Supplementary note: sequential residue swaps in a minibinder against a peptidyl-prolyl cis-trans isomerase

The binder covers a largely nonpolar face of the target, built from neighbouring strands and the loops beside them, with a few acidic side chains set among the greasy ones. The target is a peptidyl-prolyl cis-trans isomerase, an enzyme that speeds the cis-trans rotation of peptide bonds preceding proline. The binder is a minibinder of 85 residues. Structures and changes in affinity alike were computed here; nothing was measured.

Target sequence: MSQPIAADSSVLFHFAIKLEDGSVADSTALQGKPARLRMGDGSLTSSFEQCLLGLREGESKSFTLAPEEAFGLSNPDNIYHLDRAKFGADVEPKVGTIILFDQPNGSELPGIIRAVAGMSVTVDFNHPLAGHTVTFEVEILGVDDEEAVH
Starting binder sequence: QLLDLDMRFALIIEPVDEDGATARAVSTRNLSPEELISKFRKVLEFAFALLAADGRFFRLESATATKDEKTGYNVITAKLRRVNQ

Backbone model:
Amino acid sequence: MSQPIAADSSVLFHFAIKLEDGSVADSTALQGKPARLRMGDGSLTSSFEQCLLGLREGESKSFTLAPEEAFGLSNPDNIYHLDRAKFGADVEPKVGTIILFDQPNGSELPGIIRAVAGMSVTVDFNHPLAGHTVTFEVEILGVDDEEAVH
Amino acid sequence: QLLDLDMRFALIIEPVDEDGATARAVSTRNLSPEELISKFRKVLEFAFALLAADGRFFRLESATATKDEKTGYNVITAKLRRVNQ
């Protein structure tokens, strides 16, 4: 008898995140191996974790999440116009370059360059899937199994 | 006033042909291989999500960590393969 996923479970699973048109935005199948998650470790938002609660090894399920439950709404306040000097001499800012910035609190903030106009560089810090309704599909492979014995 | 930002890491993706791209990860400091891999994975996840939102799907085909001859820094160069879903 497998154990149901609880708030402190270790979970081995396959997933896919699909957009409204059915296209796959991310999946473990594309990466060729399952994902391992410890519930509550911050890897997923609470909405995604709530999808997993109560599922057991061998179960597959599909969940539709509105943007507010998934990756948030796209917010124009997360689009910044930075001085080109912020990018250092070694990196020429180009549209499509993804930059990882450090913040004073030690956290990391990824963004994508959307425009370059003279000395102004527009960086979008929204999650790439912000504003999308997504379908979260899961297949549970293991719950609270030992990780490194094999 | 939002952010006192320091650029630490850039991921540059350049198309090679319609089925492939290269990704080059550069940092402003010489990072340990472990830290470089951690940042590469984080930024690559962000990049794949952006590409997928634009209808383009890639997988990581290979990645190589080497030292850049000019700076001596550890860098990652990766090959990406376009896949159709």
């Amino acid at each position: 008898m497998s154990q149901p996923i609880a708030a402190d479970s270790s979970v081995l699973f396959h997933f896919a995140i699909k957009l409204e048109d059915g296209s796959v935005a991310d999946s473990t199948a594309l990466q060729g191996k399952p994902a391992r998650l410890r519930m509550g470790d911050g890897s997923l938002t609470s909405s995604f974790e709530q999808c997993l609660l109560g599922l057991r090894e061998g179960e597959s399920k599909s969940f539709t999440l509105a943007p507010e439950e998934a990756f948030g709404l796209s917010n124009p306040d997360n689009i910044y116009h930075l001085d080109r000097a912020k990018f250092g001499a070694d990196v020429e800012p180009k549209v499509g370059t993804i930059i990882l910035f450090d913040q004073p609190n030690g956290s990391e903030l990824p963004g994508i360059i959307r425009a370059v106009a003279g000395m102004s560089v527009t960086v979008d810090f929204n999650h790439p899937l912000a504003g999308h309704t997504v379908t979260f599909e899961v297949e549970i492979l293991g719950v609270d199994d030992e990780e490194a014995v094999h | 006033q939002l952010l006192d930002l320091d650029m630490r890491f850039a991921l540059i993706i350049e198309p090679v042909d319609e089925d492939g791209a290269t990704a080059r990860a550069v940092s402003t400091r010489n990072l340990s291989p472990e830290e470089l891999i951690s940042k590469f994975r984080k930024v690559l996840e962000f990049a794949f999500a952006l590409l997928a939102a634009d209808g383009r799907f890639f997988r990581l085909e290979s990645a190589t960590a080497t030292k850049d001859e000019k700076t001596g820094y550890n860098v990652i160069t990766a090959k990406l393969r376009r896949v159709n879903q």

In the starting model, binder strand residues D6 to L11 ran beside target strand residues I98 to D102, joined by backbone hydrogen bonds. A binder helix lay across target I98, L100, P110, G111, I112 and P128, and its K39 and K42 formed salt bridges with target E108. Each round below compared swaps with the parent sequence, meaning the best design up to that point.

1. The first round combined three binder swaps, D4K, M7R and I12S, and predicted affinity was essentially unchanged, so the parent sequence stayed as it was. M7, on the first strand, had packed against target F87, V91, I99 and F101; R7 instead made a side-chain hydrogen bond to the backbone of F87. D4 had touched P104, whereas K4 formed a backbone hydrogen bond with D102. Position 12 made only slight contact with T97 either way. New contacts from binder L3, F46 and V83 may have offset the lost nonpolar packing, but the three swaps cannot be separated.

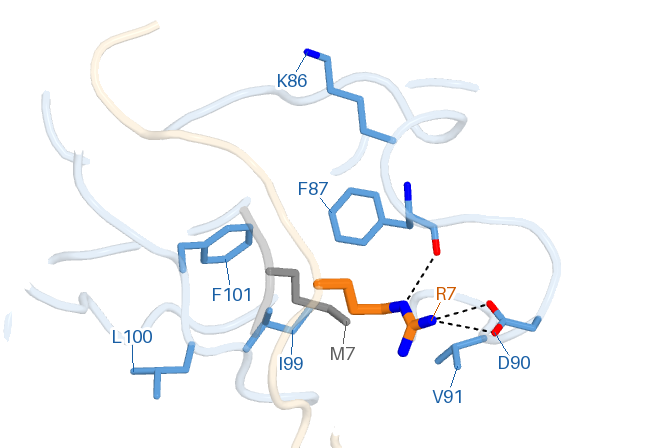
In this close-up of M7R, the old side chain is gray, the new one orange, and target residues K86, F87, D90, V91, I99, L100 and F101 are blue. Dashes in these pictures mark polar contacts in a single prediction; the text follows the consensus of the predictions, so the two can differ.

2. Round 2 made one swap in the binder's helix, F46V, and predicted affinity was much lower; the swap was dropped. F46 had packed on target I98, P110, G111 and P128. The model gave no reliable placement for the variant, so its new contacts cannot be read. Valine is smaller and has no aromatic ring, and it probably filled this nonpolar site less well.

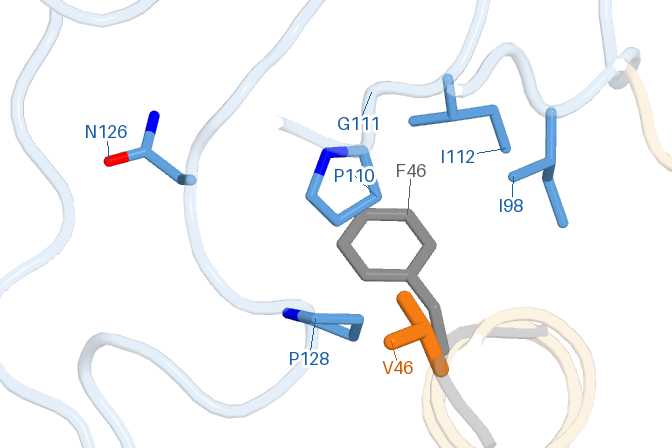
Close-up of F46V, with the variant laid onto the earlier design's pose, beside target I98, P110, G111, I112, N126 and P128.

3. With A53G, also in the helix, predicted affinity was lower than for the parent sequence, which was kept. A53 had made only slight contact with target L19, P128 and L129, and the variant's pose was too uncertain to compare. Since there was little contact to lose, the cause may lie in the helix itself: glycine is more flexible than alanine and tends to weaken helices.

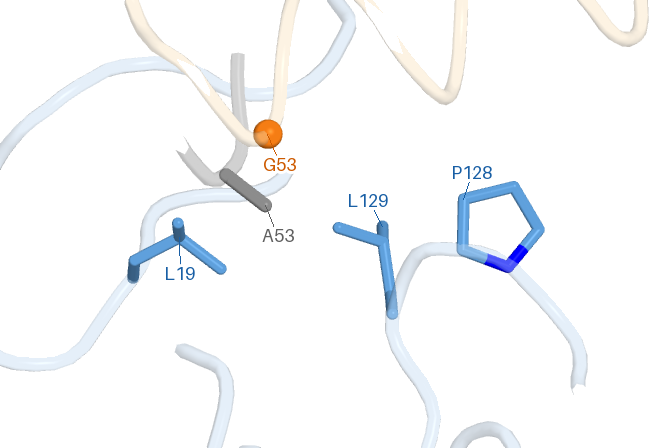
Close-up of A53G, with target L19, P128 and L129.

4. R59P, on the binder's third strand, gave a lower predicted affinity and was not carried forward. R59 had no steady contact with the target, and the variant had no dependable pose. A direct interface effect is therefore hard to argue. Proline lacks the backbone N-H that strands use for pairing, so the swap may have disturbed the binder's own fold.

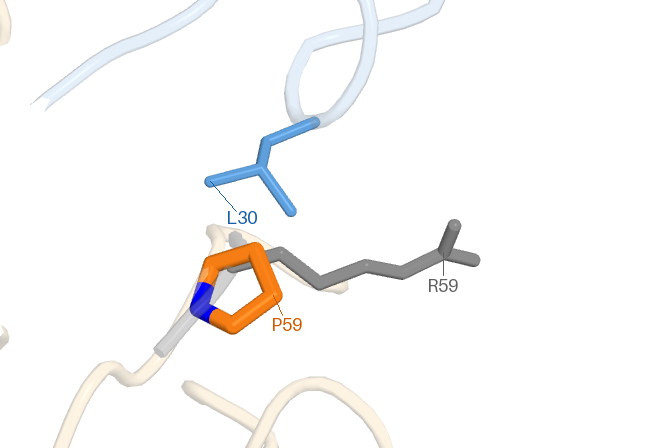
Close-up of R59P, with the variant laid onto the earlier design's pose, beside target L30.

5. Round 5 swapped a small helix residue for a larger one, A52L, and left predicted affinity about where it was; the parent sequence did not change. Both A52 and L52 packed on target A25. Binder A10 gained contact with V91 and F46 with I112, while F57 lost V24. These shifts may simply have balanced out.

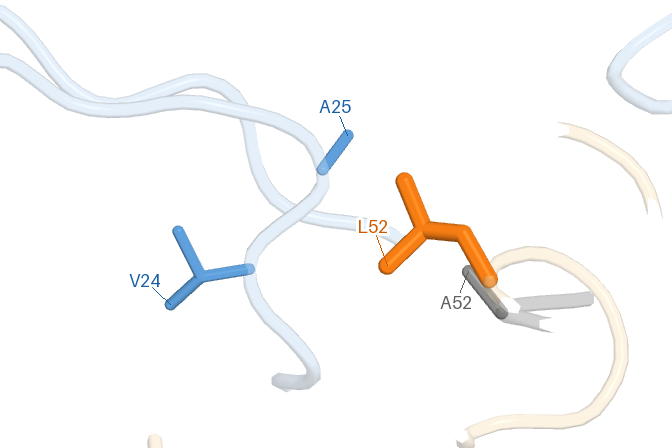
Close-up of A52L, with target V24 and A25.

6. M7I returned to the first strand, and predicted affinity fell, so M7 was retained. In the parent sequence M7 packed on target F87, V91, I99 and F101. No trustworthy pose was available for I7. Isoleucine is just as nonpolar but shorter than methionine, and may not have reached this greasy patch as well.

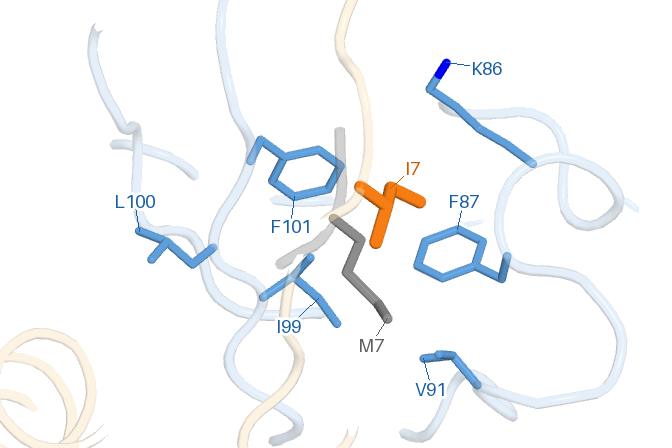
Close-up of M7I, with target K86, F87, V91, I99, L100 and F101.

7. L50V trimmed a helix side chain, and the model predicted higher affinity; V50 entered the parent sequence. L50 had packed on target I98, I112 and P128, and V50 kept the last two. Elsewhere, binder F46 gained I112 and V83 gained L30, while L5 lost L82. The smaller valine may have left more room for F46, though this is only an inference.

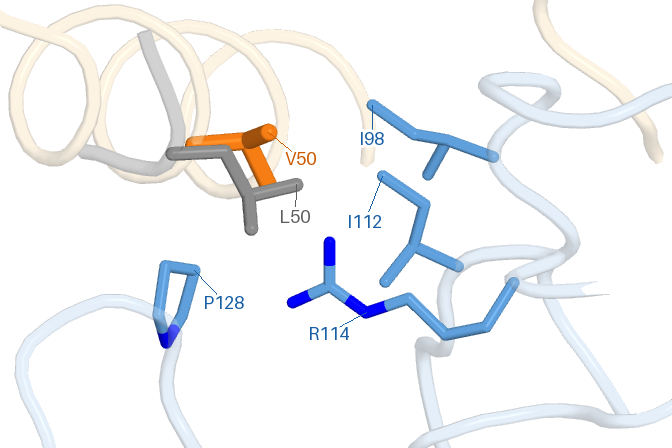
Close-up of L50V, with target I98, I112, R114 and P128.

8. For F9L, on the first strand, predicted affinity was again higher, and L9 joined the parent sequence. The backbone hydrogen bond to target L100 was preserved, but the side-chain packing that F9 had made on L100 was gone. The listed contacts therefore do not explain the gain.

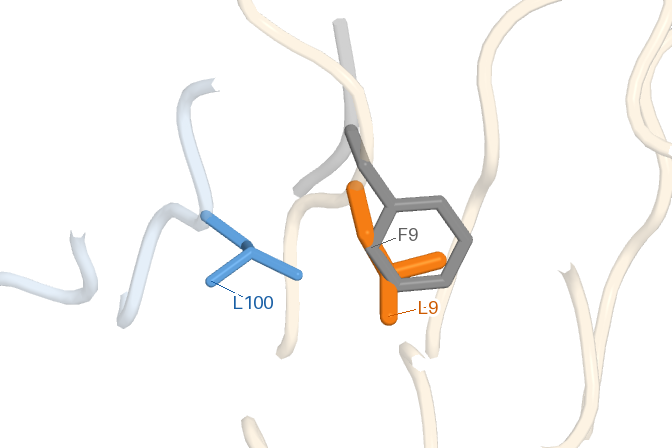
Close-up of F9L, with target L100.

9. L5Y changed a loop residue just ahead of the first strand, to a lower predicted affinity, and L5 was kept. L5 had packed on target L82, F101 and F125, with a backbone hydrogen bond to K86. Y5 packed on Q103 and P104 instead. Tyrosine is bulkier and more polar than leucine, which may be why it did not hold the nonpolar contacts.

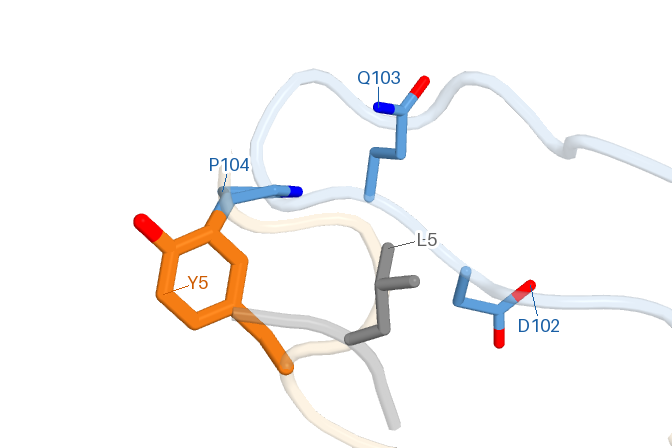
Close-up of L5Y, with the old binder laid onto the new pose, beside target D102, Q103 and P104.

10. Round 10 joined R8K, A52N and R59N, and the trio had lower predicted affinity than the parent sequence, which stood. K8 preserved everything R8 had done: the backbone hydrogen bond with target L100, and the packing and salt bridge with D102. N52 made only slight contact with V24 and A25, where A52 had packed on A25. N59 had no steady contact, and binder V83 lost L30. Polar asparagine may suit the A25 site poorly, but the loss cannot be assigned to one swap.

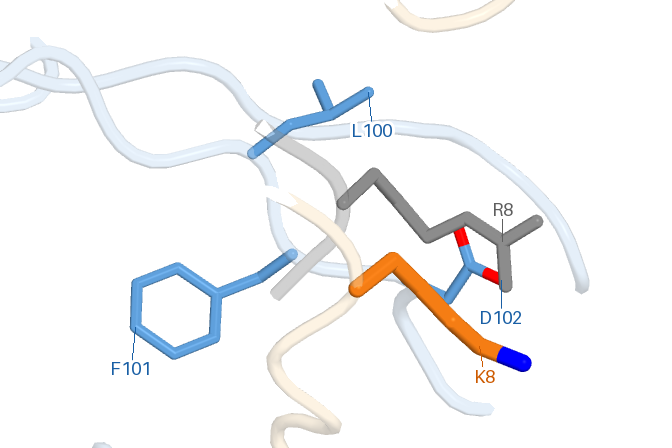
Close-up of R8K, with target L100, F101 and D102.

11. V43A, in the helix, made almost no difference to predicted affinity, and V43 remained. V43 had packed on target I98 and L100; the smaller A43 only grazed I98. Binder K42 also lost its salt bridge with E108, and E35 came near D102, which carries the same negative charge. Against these losses, A53 gained packing on P128, which may have compensated in part.

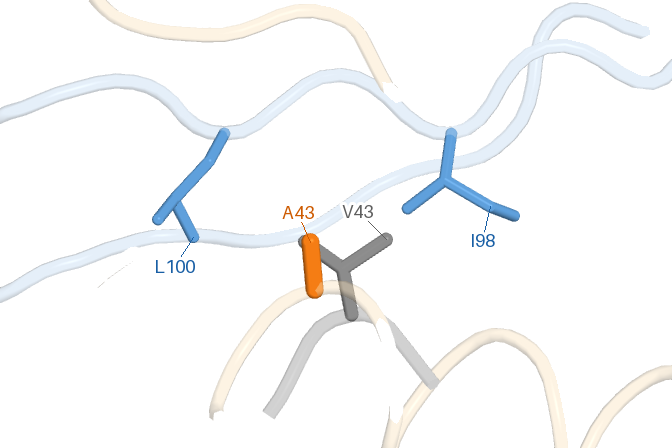
Close-up of V43A, with target I98 and L100.

12. F46M had a much lower predicted affinity and was rejected. F46 now packed on target I98, P110, G111, I112 and P128. M46 held I98, P110 and P128 but lost G111 and I112, and binder K42 lost its packing on L100. Methionine is nonpolar and fairly long, so what was missing may have been the breadth of an aromatic ring.

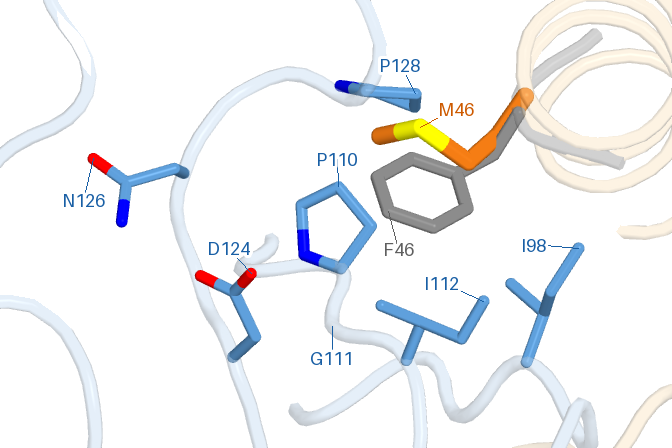
Close-up of F46M, with target I98, P110, G111, I112, D124, N126 and P128.

13. D6G, F46Y and V83A were made together, and predicted affinity was much lower; none was carried forward. G6 kept the backbone hydrogen bond with target D102. Y46 stayed on I98, P110, G111 and P128, lost I112, and formed a side-chain hydrogen bond to the backbone of N126. A83 no longer touched L30, while binder L2 gained Y80. Tyrosine's polar hydroxyl may fit this nonpolar site badly, but the combination leaves each swap's share unknown.

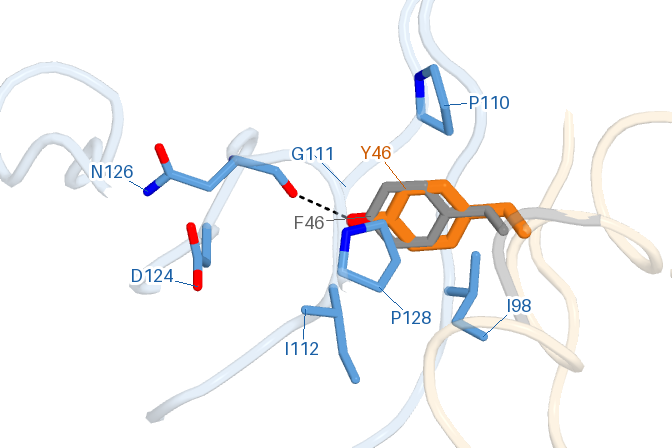
Close-up of F46Y, with target I98, P110, G111, I112, D124, N126 and P128.

14. With A49L in the helix, predicted affinity was higher, and L49 became part of the parent sequence. A49 had packed on target P128 alone; L49 packed on both P128 and L129. Binder L2 also gained contact with Y80. The likely reason is that a larger nonpolar side chain covered more of this greasy edge.

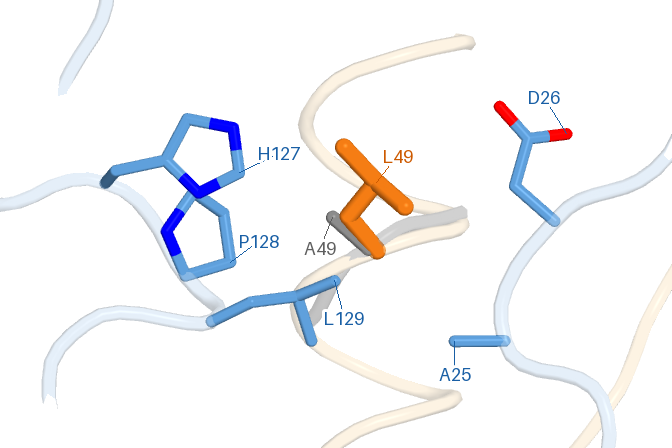
Close-up of A49L, with target A25, D26, H127, P128 and L129.

15. R8A removed a charged side chain from the first strand, yet predicted affinity barely moved, and R8 stayed. The backbone hydrogen bond with target L100 survived, while the packing and salt bridge with D102 disappeared. Binder R29 formed a salt bridge with D102 instead, and Y73 gained a hydrogen bond and packing on D90. L11 and A47 lost I98. The new charge pairing from R29 may have stood in for the old one.

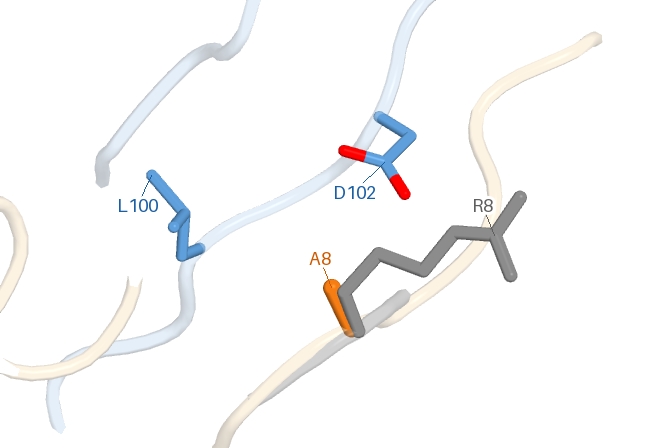
Close-up of R8A, with target L100 and D102.

16. I12T, E45H and A53V were introduced together, and predicted affinity was higher than for the parent sequence, which took on all three. T12 packed on target T97, where I12 had only grazed it. E45 had no steady contact, whereas H45 formed a hydrogen bond with D26 and packed on it. V53 packed on H132, which A53 had touched lightly. Binder L5 regained L82 and Y73 gained D90, while L2 lost Y80 and L3 lost a backbone hydrogen bond to K86. Replacing a negative side chain near acidic D26 is a plausible contributor, but the gain belongs to the set.

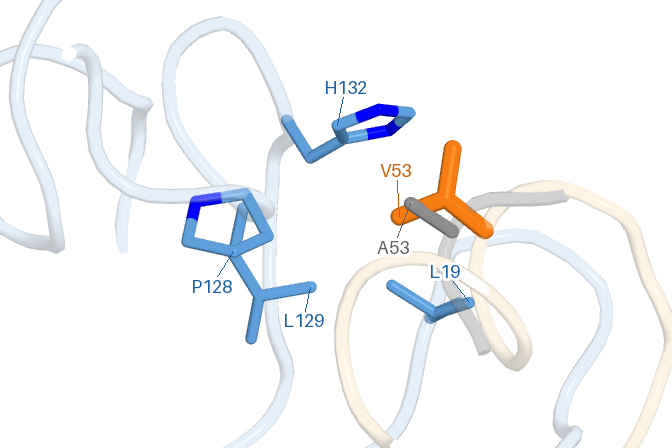
Close-up of A53V, with target L19, P128, L129 and H132.

17. V43I left predicted affinity roughly level, and V43 was retained. I43 kept target I98 and L100 and added I99, and binder A10 gained V91. At the same time L5 lost L82 and L11 lost I98. The extra bulk may have bought contact in one place at the expense of another.

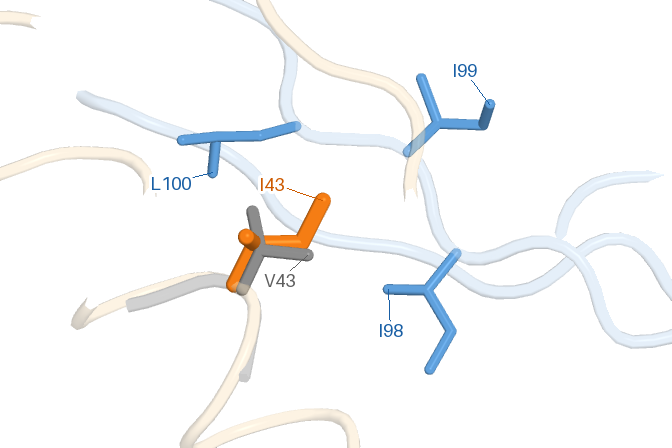
Close-up of V43I, with target I98, I99 and L100.

18. Q1S, at the start of the binder chain, had no appreciable effect on predicted affinity and was not adopted. Q1 had only grazed target Y80, and S1 made no steady contact. Binder L5 also lost L82 and T12 lost T97. The end of the chain probably contributed little in either form.

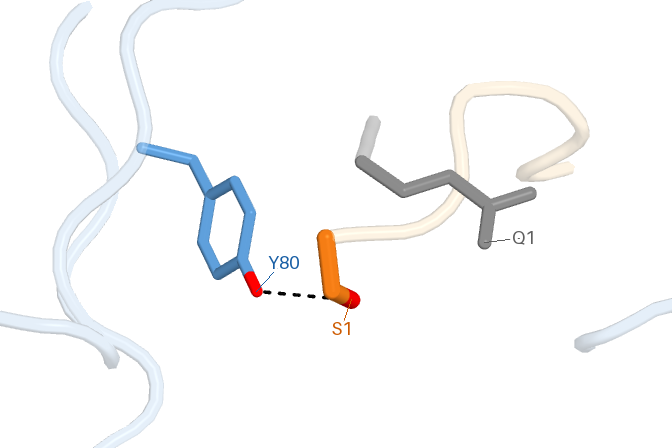
Close-up of Q1S, with the old binder laid onto the new pose, beside target Y80.

19. F46N gave a much lower predicted affinity, so the parent sequence kept F46. F46 had packed on target I98, P110, G111, I112 and P128; N46 only grazed P110 and P128. A new contact between binder L2 and Y80 did not make up for this. Asparagine is smaller and polar, a poor match for a nonpolar site.

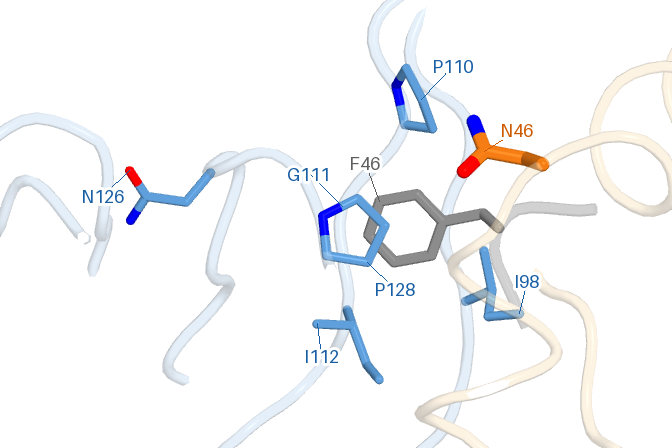
Close-up of F46N, with target I98, P110, G111, I112, N126 and P128.

The best design overall was the parent sequence left by round 16, carrying F9L, I12T, E45H, A49L, L50V and A53V. Its predicted affinity was much higher than that of the starting design, and its modelled interface was confident.

Final binder sequence: QLLDLDMRLALTIEPVDEDGATARAVSTRNLSPEELISKFRKVLHFAFLVLAVDGRFFRLESATATKDEKTGYNVITAKLRRVNQ

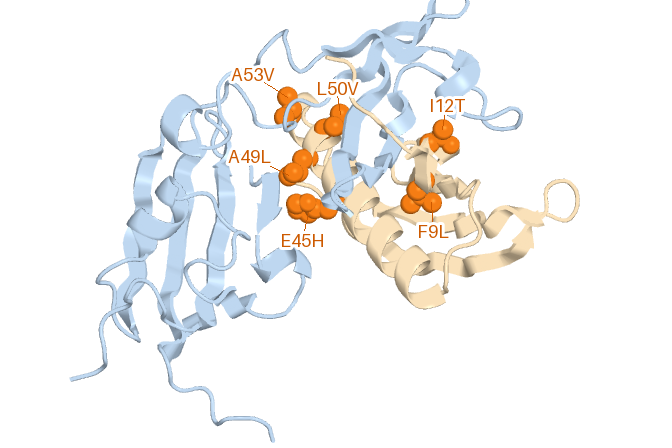
The whole final complex, with the target in pale blue, the binder in pale orange, and side chains that differ from the start shown as orange spheres.

What this target wants from a binder, as far as the predictions go, was first of all a phenylalanine at position 46, set against target I98, P110, G111, I112 and P128. Valine, methionine and asparagine there each gave much lower predicted affinity, as did tyrosine within a combination. Around it, the predictions favored leucine at 49 and valine over leucine at 50. Position 43 was tolerant: alanine, valine and isoleucine came out level.

On the first strand, the predictions favored leucine over phenylalanine at 9, for reasons the contacts did not show, and methionine over isoleucine at 7. Arginine at 7 was tolerated, but only alongside other swaps. Leucine at 5 was preferred to tyrosine, in keeping with its nonpolar surroundings. The charge at 8 appeared dispensable, since alanine matched arginine, perhaps because R29 could reach D102. Lysines at 39 and 42 faced acidic E108 sensibly, though neither was ever swapped.

Threonine at 12, histidine at 45 and valine at 53 were favored as a group, with their separate shares unknown. The predictions advised against glycine at 53 and proline at 59, where the harm may have come through the binder's own fold. Asparagine at 52 and 59 remains doubtful, because it was seen only in a losing combination.